The starting design is a 90-residue minibinder set against a PqqD family protein from Oscillospiraceae.

Target: MKIKDGFLVKKIVDDYLVVPTGDNIVDFAVAVSLNESGAFLWEQLKSDRTKEDLVRALMAEYEAVDNATAEKDVVEFISLLKSHGFLSE

Starting design: NKNFEKYKPNDIIIIDLPLKEIKKRKKELKEKGSLILNAGGYNIEFPADGDILTITADYTLSSGKKRRLIMEVDISGDKFKLISADVIPQ

Backbone model:
Amino acid sequence: MKIKDGFLVKKIVDDYLVVPTGDNIVDFAVAVSLNESGAFLWEQLKSDRTKEDLVRALMAEYEAVDNATAEKDVVEFISLLKSHGFLSE
Amino acid sequence: NKNFEKYKPNDIIIIDLPLKEIKKRKKELKEKGSLILNAGGYNIEFPADGDILTITADYTLSSGKKRRLIMEVDISGDKFKLISADVIPQ
Repeated sequence: MKIKDGFLVKKIVDDYLVVPTGDNIVDFAVAVSLNESGAFLWEQLKSDRTKEDLVRALMAEYEAVDNATAEKDVVEFISLLKSHGFLSE
Repeated sequence: NKNFEKYKPNDIIIIDLPLKEIKKRKKELKEKGSLILNAGGYNIEFPADGDILTITADYTLSSGKKRRLIMEVDISGDKFKLISADVIPQ
């Protein structure tokens, strides 16, 4: 799974905003606020990743997070992105 | 290296942009000028002359910190294009 092209990510303070860009911003008319861990997962998904790849990446970046917590958070993140049409297959 | 930072769960806020409605009603909304949408904190500003739409949306992080999104969108053509997007901490 991979995030579709046509988004701009801006860092604010300790948070990030994703906005649509390119030729079709009307067809994808949402902006997304992300915290630092959400922005990390967003960046990983600029390349094709599996759920398992994202869980490993999250646990490697944040040594204090366990597998059960990482999997839960990754599944929730993926589900939200899928429901809003961010992901290409 | 972030190996020692405390993990914070993902905190995601979806901000709906009323671009489809604006495209559908473009002529009417340009003639009316600024339109403030109370739901979601939108302020949509149409210039009297030209085709650069300004959208202002206020949102609040789960921490309670406030942000203001300011977008400029070119609506001159059939396909709307992002000119700029900035966020101002409140």

The binder's first strand pairs with the target's strand at Ala31 to Ser33. Its opening loop lies against the target's helices, its own helix covers target Ile25 and Val26, and its Lys65 and Arg67 face an acidic target loop at Asp14 and Asp15.

None of these binders has been made or tested; all structures and binding effects are predictions. Each step mutates the template, the best design so far, and only an improvement is carried forward.

## Step 1: I13M and K65N

Would I13M with K65N be a predicted gain or loss for binding?

Prediction: A large loss. In the binder's first strand, Met13 keeps the backbone hydrogen bond to target Ser33 but no longer packs against it. Neutral Asn65 cannot replace lysine's salt bridge to target Asp14, and the binder shifts position. This step alone cannot separate the two mutations.

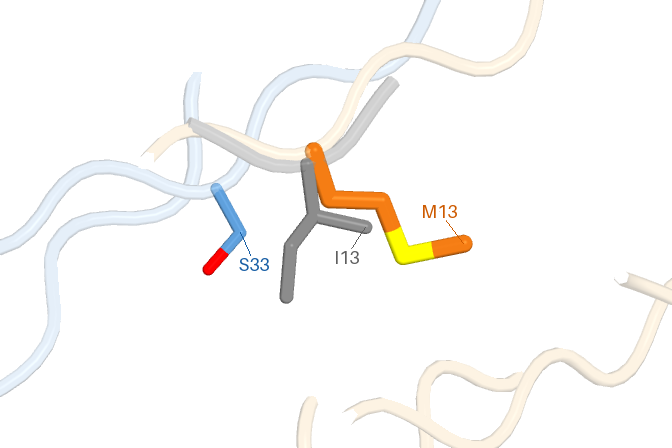
I13M beside target Ser33, with the old side chain gray, the new one orange and target residues blue. In every panel, a dashed line is a polar contact in that particular model; a bond that most other predictions lack is treated as absent in the text.

## Step 2: E5Y and I13M

Good or bad for predicted binding: E5Y with I13M?

Prediction: Neither good nor bad. Binder loop position 5 makes no lasting contact as glutamate or tyrosine. Met13 again gives up only the packing on target Ser33. Its tolerance here suggests that K65N was the costly mutation in step 1.

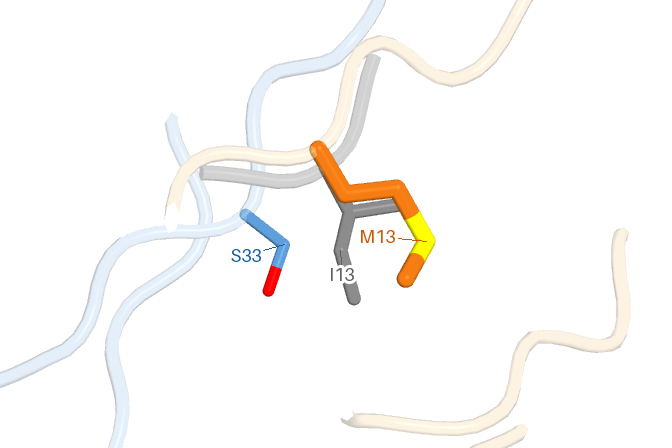
I13M next to target Ser33.

## Step 3: K8P

True or false: K8P would boost the binder's predicted affinity.

Prediction: False; affinity stays level. Binder Lys8 bonds to target Ser37 through its backbone, and proline preserves that bond while adding packing on target Tyr62. Binder Asn10 loses its contacts with target Gly38 and Phe77, which may offset the addition.

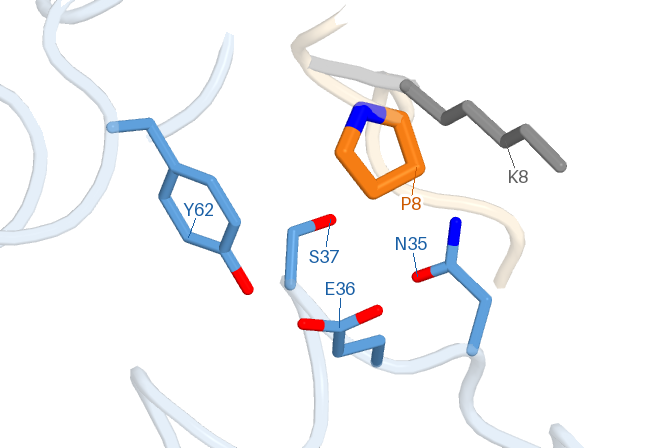
K8P with target Asn35, Glu36, Ser37 and Tyr62.

## Step 4: R67L and A85N

Going by predicted binding, what is the call on R67L with A85N: keep, cut or indifferent?

Prediction: Cut; binding worsens sharply. In the template, binder Arg67 packs on target Ile12 and forms salt bridges with Asp14 and Asp15, while binder Ala85 sits against target Val19. Leucine removes the charge, and asparagine puts a larger, polar group by a hydrophobic surface. Either could hurt, but the variant has no reliable modelled placement from which to judge.

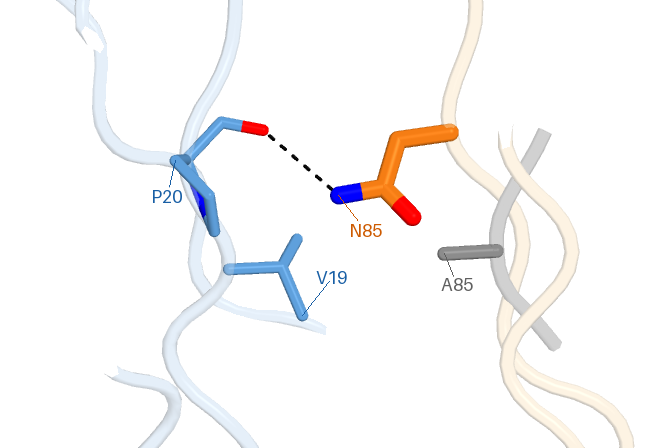
A85N near target Val19 and Pro20.

## Step 5: K20N

Does the K20N variant represent a predicted improvement in binding?

Prediction: No, a regression. Lys20, in the binder's helix, packs on target Val26, probably through the hydrocarbon part of its side chain. The shorter asparagine makes no lasting contact. Binder Val73 also leaves target Ile25, and binder Asp11 loses its backbone bonds to target Asn35.

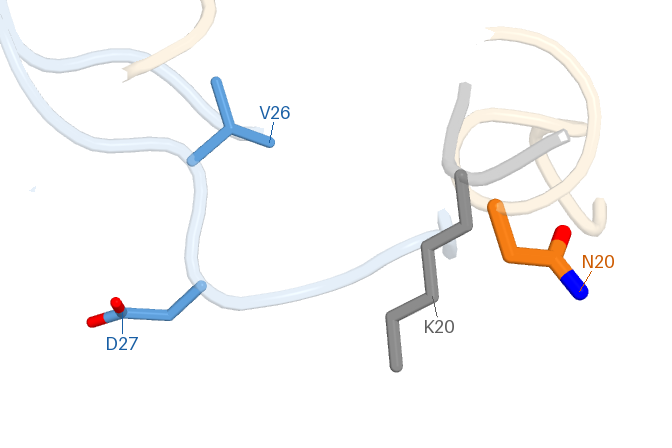
K20N by target Val26 and Asp27.

## Step 6: Y7Q

Is the Y7Q variant expected to bind the target worse?

Prediction: No, about equally. Binder Tyr7 lies against target Ser37, Leu58, Tyr62 and Val65 and hydrogen-bonds to Asp73, whereas Gln7 makes only a backbone bond to Ser37. However, binder Phe4 moves onto target Leu58 and Tyr62, so another ring from the same loop appears to compensate.

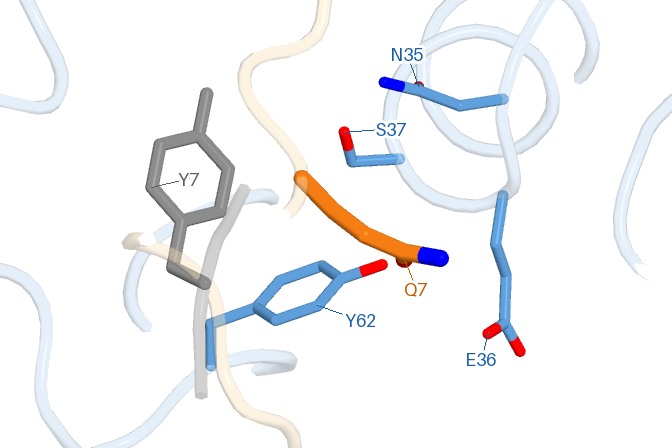
Y7Q with target Asn35, Glu36, Ser37 and Tyr62, the old binder laid onto the new pose.

## Step 7: E5M and P9N

Would E5M with P9N be a gain or a loss for modelled binding?

Prediction: Neither one. Binder Met5 reaches target Glu36, where glutamate had no lasting contact. Binder Asn9 keeps proline's hydrogen bond to target Asn35. That bond comes from the backbone, which may explain why the side chain can change.

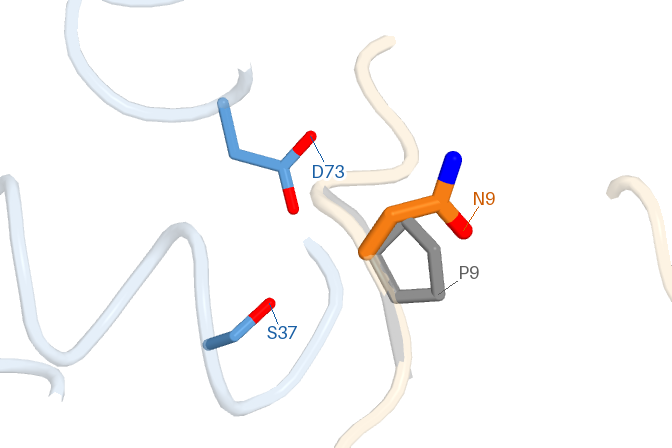
P9N near target Ser37 and Asp73.

## Step 8: I13W

Is I13W expected to be good or bad for binding?

Prediction: Bad, by a wide margin. Binder Trp13 retains both the backbone bond and the packing at target Ser33. The losses lie on either side: binder Ile12 leaves target Leu80, and binder Leu17 stops packing on target Ala29 and Val30. Since slender methionine is tolerated, the bulky ring probably disturbs how the strand sits.

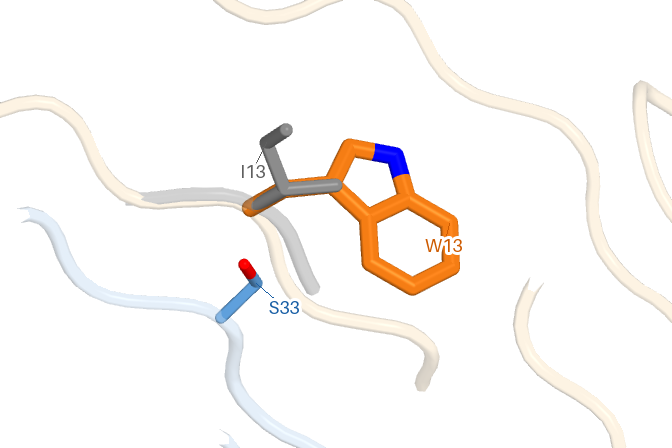
I13W against target Ser33.

## Step 9: F80Y

True or false: F80Y would raise the computed affinity for the target.

Prediction: False; affinity falls steeply. Phe80, in a binder loop, packs on target Val26, but tyrosine rests on target Ile25 and Phe28 instead. Binder Ile13, Ile15 and Leu17 also lose packing along the target's strand. The added hydroxyl may be hard to accommodate in this hydrophobic spot.

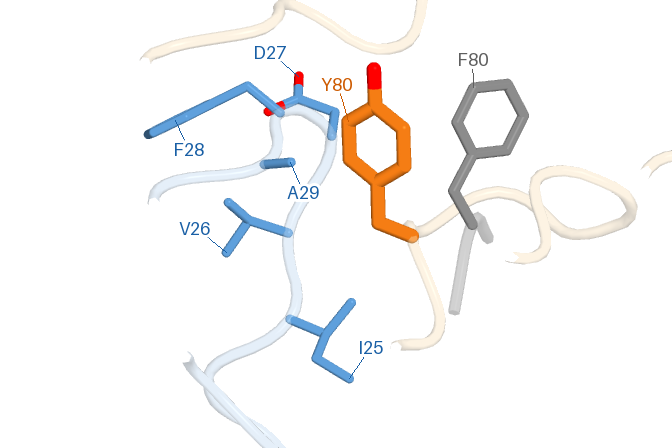
F80Y with target Ile25 through Ala29, the old binder laid onto the new pose.

## Step 10: N10Q and L17Y

On expected binding, is N10Q with L17Y a keep, a cut or a matter of indifference?

Prediction: Cut; binding becomes much worse. Binder Asn10 hydrogen-bonds to target Ser37, Gly38 and Asp73, while binder Leu17 packs on target Ala29 and Val30 and pairs backbones with Ala29. Gln10 merely grazes target Ser33, Tyr17 only brushes target Asp27, and the binder shifts. Both replacements are larger and may fit poorly, though neither is tried alone.

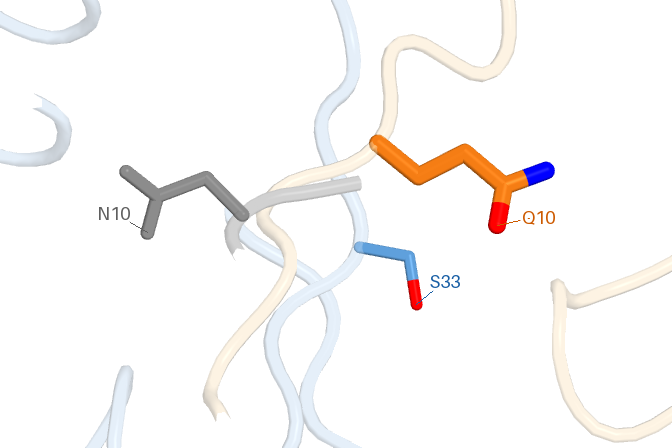
N10Q near target Ser33, the old binder laid onto the new pose.

## Step 11: L61K

Does L61K improve predicted binding to the target?

Prediction: No; binding is neither better nor worse. Leu61, on the binder's fourth strand, packs on target Asp15, and lysine keeps that contact while adding a salt bridge. Binder Arg67 already pairs with this aspartate in the template, so another positive charge may add little.

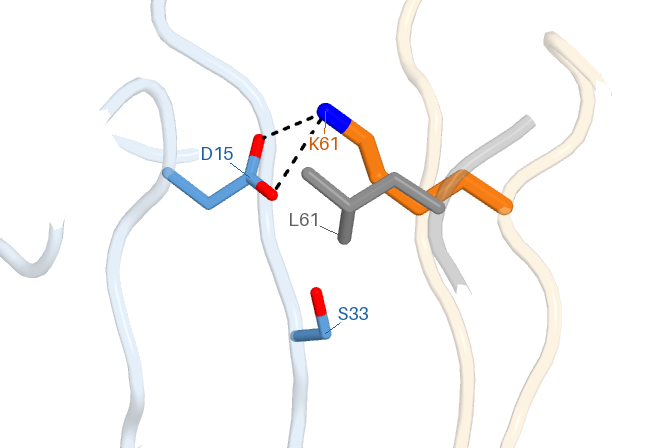
L61K with target Asp15 and Ser33.

## Step 12: R67K and K79R

Is the variant with R67K and K79R predicted to bind worse?

Prediction: Yes, far worse. Binder Lys67 keeps the salt bridge to target Asp15 but loses arginine's contacts with target Asp14 and Ile12. Binder Arg79 only skims target Asp23, on which lysine packed. Both mutations conserve charge, so side-chain shape seems to matter, although their shares of the loss are unknown.

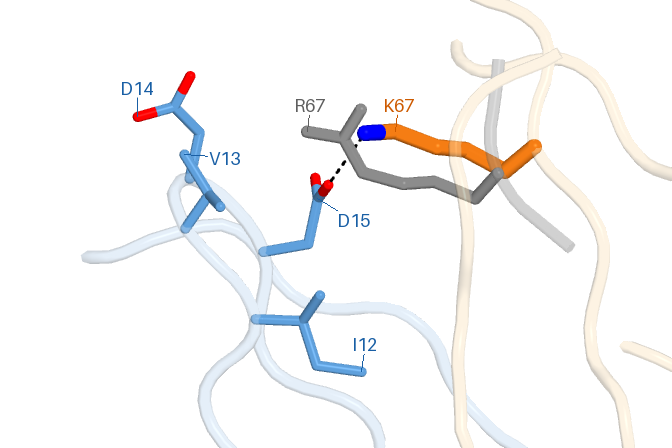
R67K facing target Ile12, Val13, Asp14 and Asp15.

## Step 13: F80T

Gain or loss for predicted binding: which would F80T be?

Prediction: A loss. The small binder Thr80 touches target Ile25 in place of Val26. Binder Leu19 also leaves target Val26, and binder Val73 leaves target Ile25. Threonine and tyrosine both give up Val26, suggesting that covering this valine is an important job of position 80.

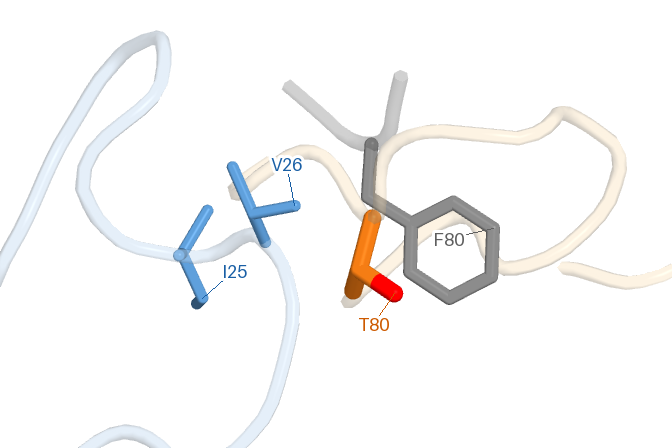
F80T beside target Ile25 and Val26.

## Step 14: L61F

Good or bad for computed binding: L61F?

Prediction: Neither. Binder Phe61 keeps leucine's contact with target Asp15 and extends to Ser33 and Leu34, while binder Asn10 loses hydrogen bonds to target Ser37 and Gly38. With leucine, lysine and phenylalanine faring alike, position 61 appears permissive.

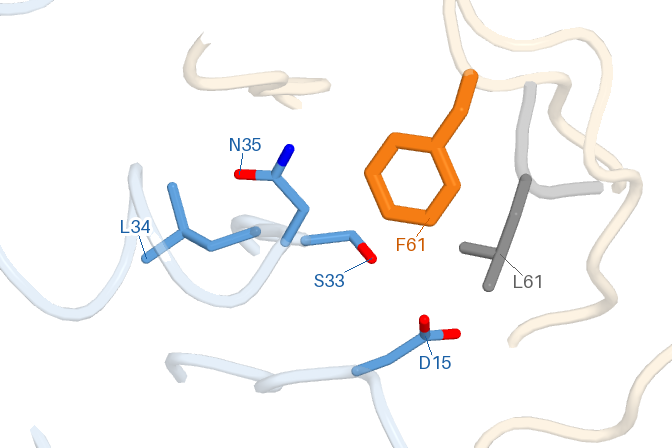
L61F with target Asp15, Ser33, Leu34 and Asn35.

## Step 15: F4Y

True or false: F4Y would strengthen the binder's predicted affinity.

Prediction: True, affinity goes up. Binder Phe4 has no lasting contact in the template, but Tyr4 packs on target Leu58, Tyr62 and Val65 and hydrogen-bonds to Asp73. It takes over this site from binder Tyr7, which moves to target Asn35. A ring tipped with a hydroxyl suits a hydrophobic patch edged by an aspartate, and position 4 may present it more favorably. F4Y joins the template.

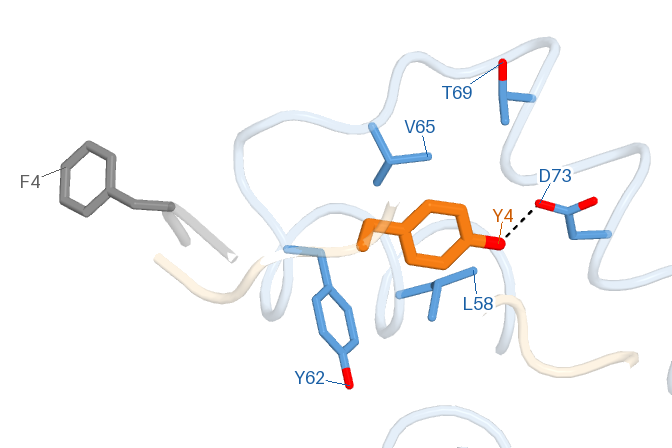
F4Y with target Leu58, Tyr62, Val65, Thr69 and Asp73, the old binder laid onto the new pose.

## Step 16: L82I

What call does modelled binding give on L82I: keep, cut or indifferent?

Prediction: Cut; binding drops heavily. Leu82, on the binder's sixth strand, packs on target Thr21, whereas isoleucine meets target Val19 and Ile25. The binder shifts, and its Pro9 leaves target Ser37 and Leu41. The Thr21 contact disappears harmlessly in steps 7 and 11, so isoleucine's branching near the backbone is a likelier cause.

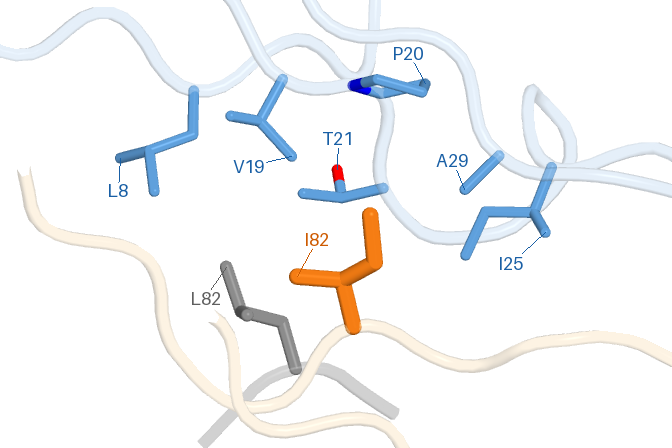
L82I among target Leu8, Val19, Pro20, Thr21, Ile25 and Ala29.

## Step 17: N1H and K20P

Does N1H with K20P represent an improvement in expected binding?

Prediction: No, a regression. Binder His1 loses asparagine's contact with target Glu63. Binder Pro20 touches target Ala29 instead of Val26, and neighboring Leu19 loses both of those residues. Proline may distort the binder's helix, and leaving Val26 echoes step 5, but N1H could also contribute.

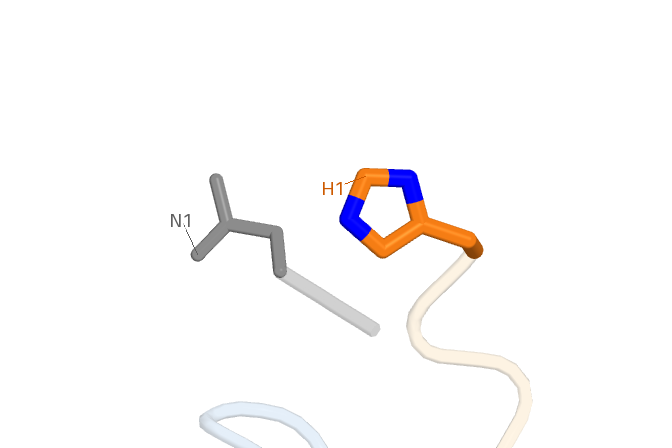
N1H with no target residue close enough to draw, the old binder laid onto the new pose.

## Step 18: K8P and F80W

Is the variant with K8P and F80W expected to bind worse?

Prediction: No, better. Binder Pro8 keeps lysine's backbone bond to target Asn35. Binder Trp80 retains phenylalanine's packing on target Val26 and backbone pairing with Ile25, and adds a backbone bond to Asn24. K8P alone is neutral on the earlier template, which points toward tryptophan without proving it responsible. Both mutations join the template.

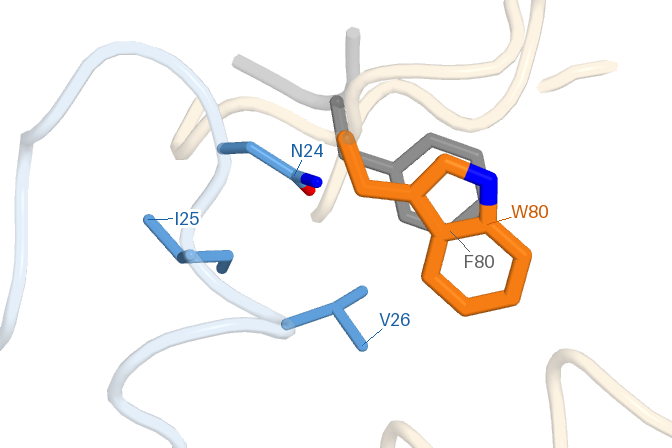
F80W with target Asn24, Ile25 and Val26.

The best design overall carries F4Y, K8P and F80W. It is predicted to bind better than the starting design, with a confidently modelled interface.

Final design: NKNYEKYPPNDIIIIDLPLKEIKKRKKELKEKGSLILNAGGYNIEFPADGDILTITADYTLSSGKKRRLIMEVDISGDKWKLISADVIPQ

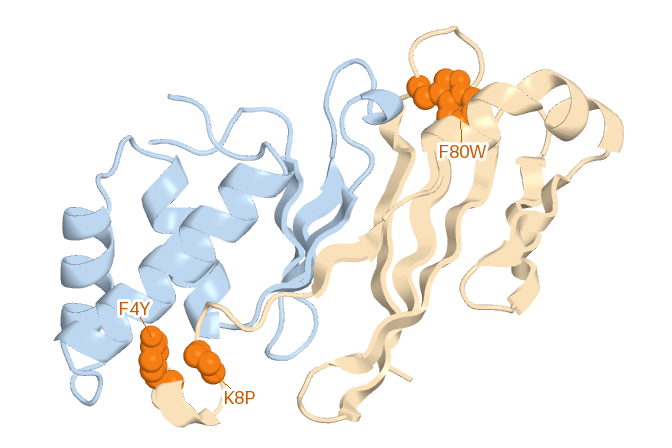
The final complex, with the target pale blue, the binder pale orange and side chains that differ from the start as orange spheres.

For this target, the predictions favor a binder strand paired along target Ala29 to Ser33, with aliphatic side chains at binder positions 12, 14, 15 and 17. Position 13 accepts isoleucine or methionine. The helical site formed by target Leu58, Tyr62, Val65 and Asp73 favors a tyrosine, best supplied from binder position 4.

Target Val26 appears to need cover from binder Leu19, Lys20 and a phenylalanine or tryptophan at 80, with leucine nearby at 82. The acidic loop at target Asp14 and Asp15 seems best served by binder Lys65 and Arg67, though that evidence comes from paired mutations. Binder positions 5, 8, 9 and 61 tolerate the replacements tried.

The predictions argue against tryptophan at binder position 13, asparagine or probably proline at 20, tyrosine or threonine at 80, and isoleucine at 82. Even a conservative swap can unseat contacts elsewhere, so each mutation is best judged across the whole interface.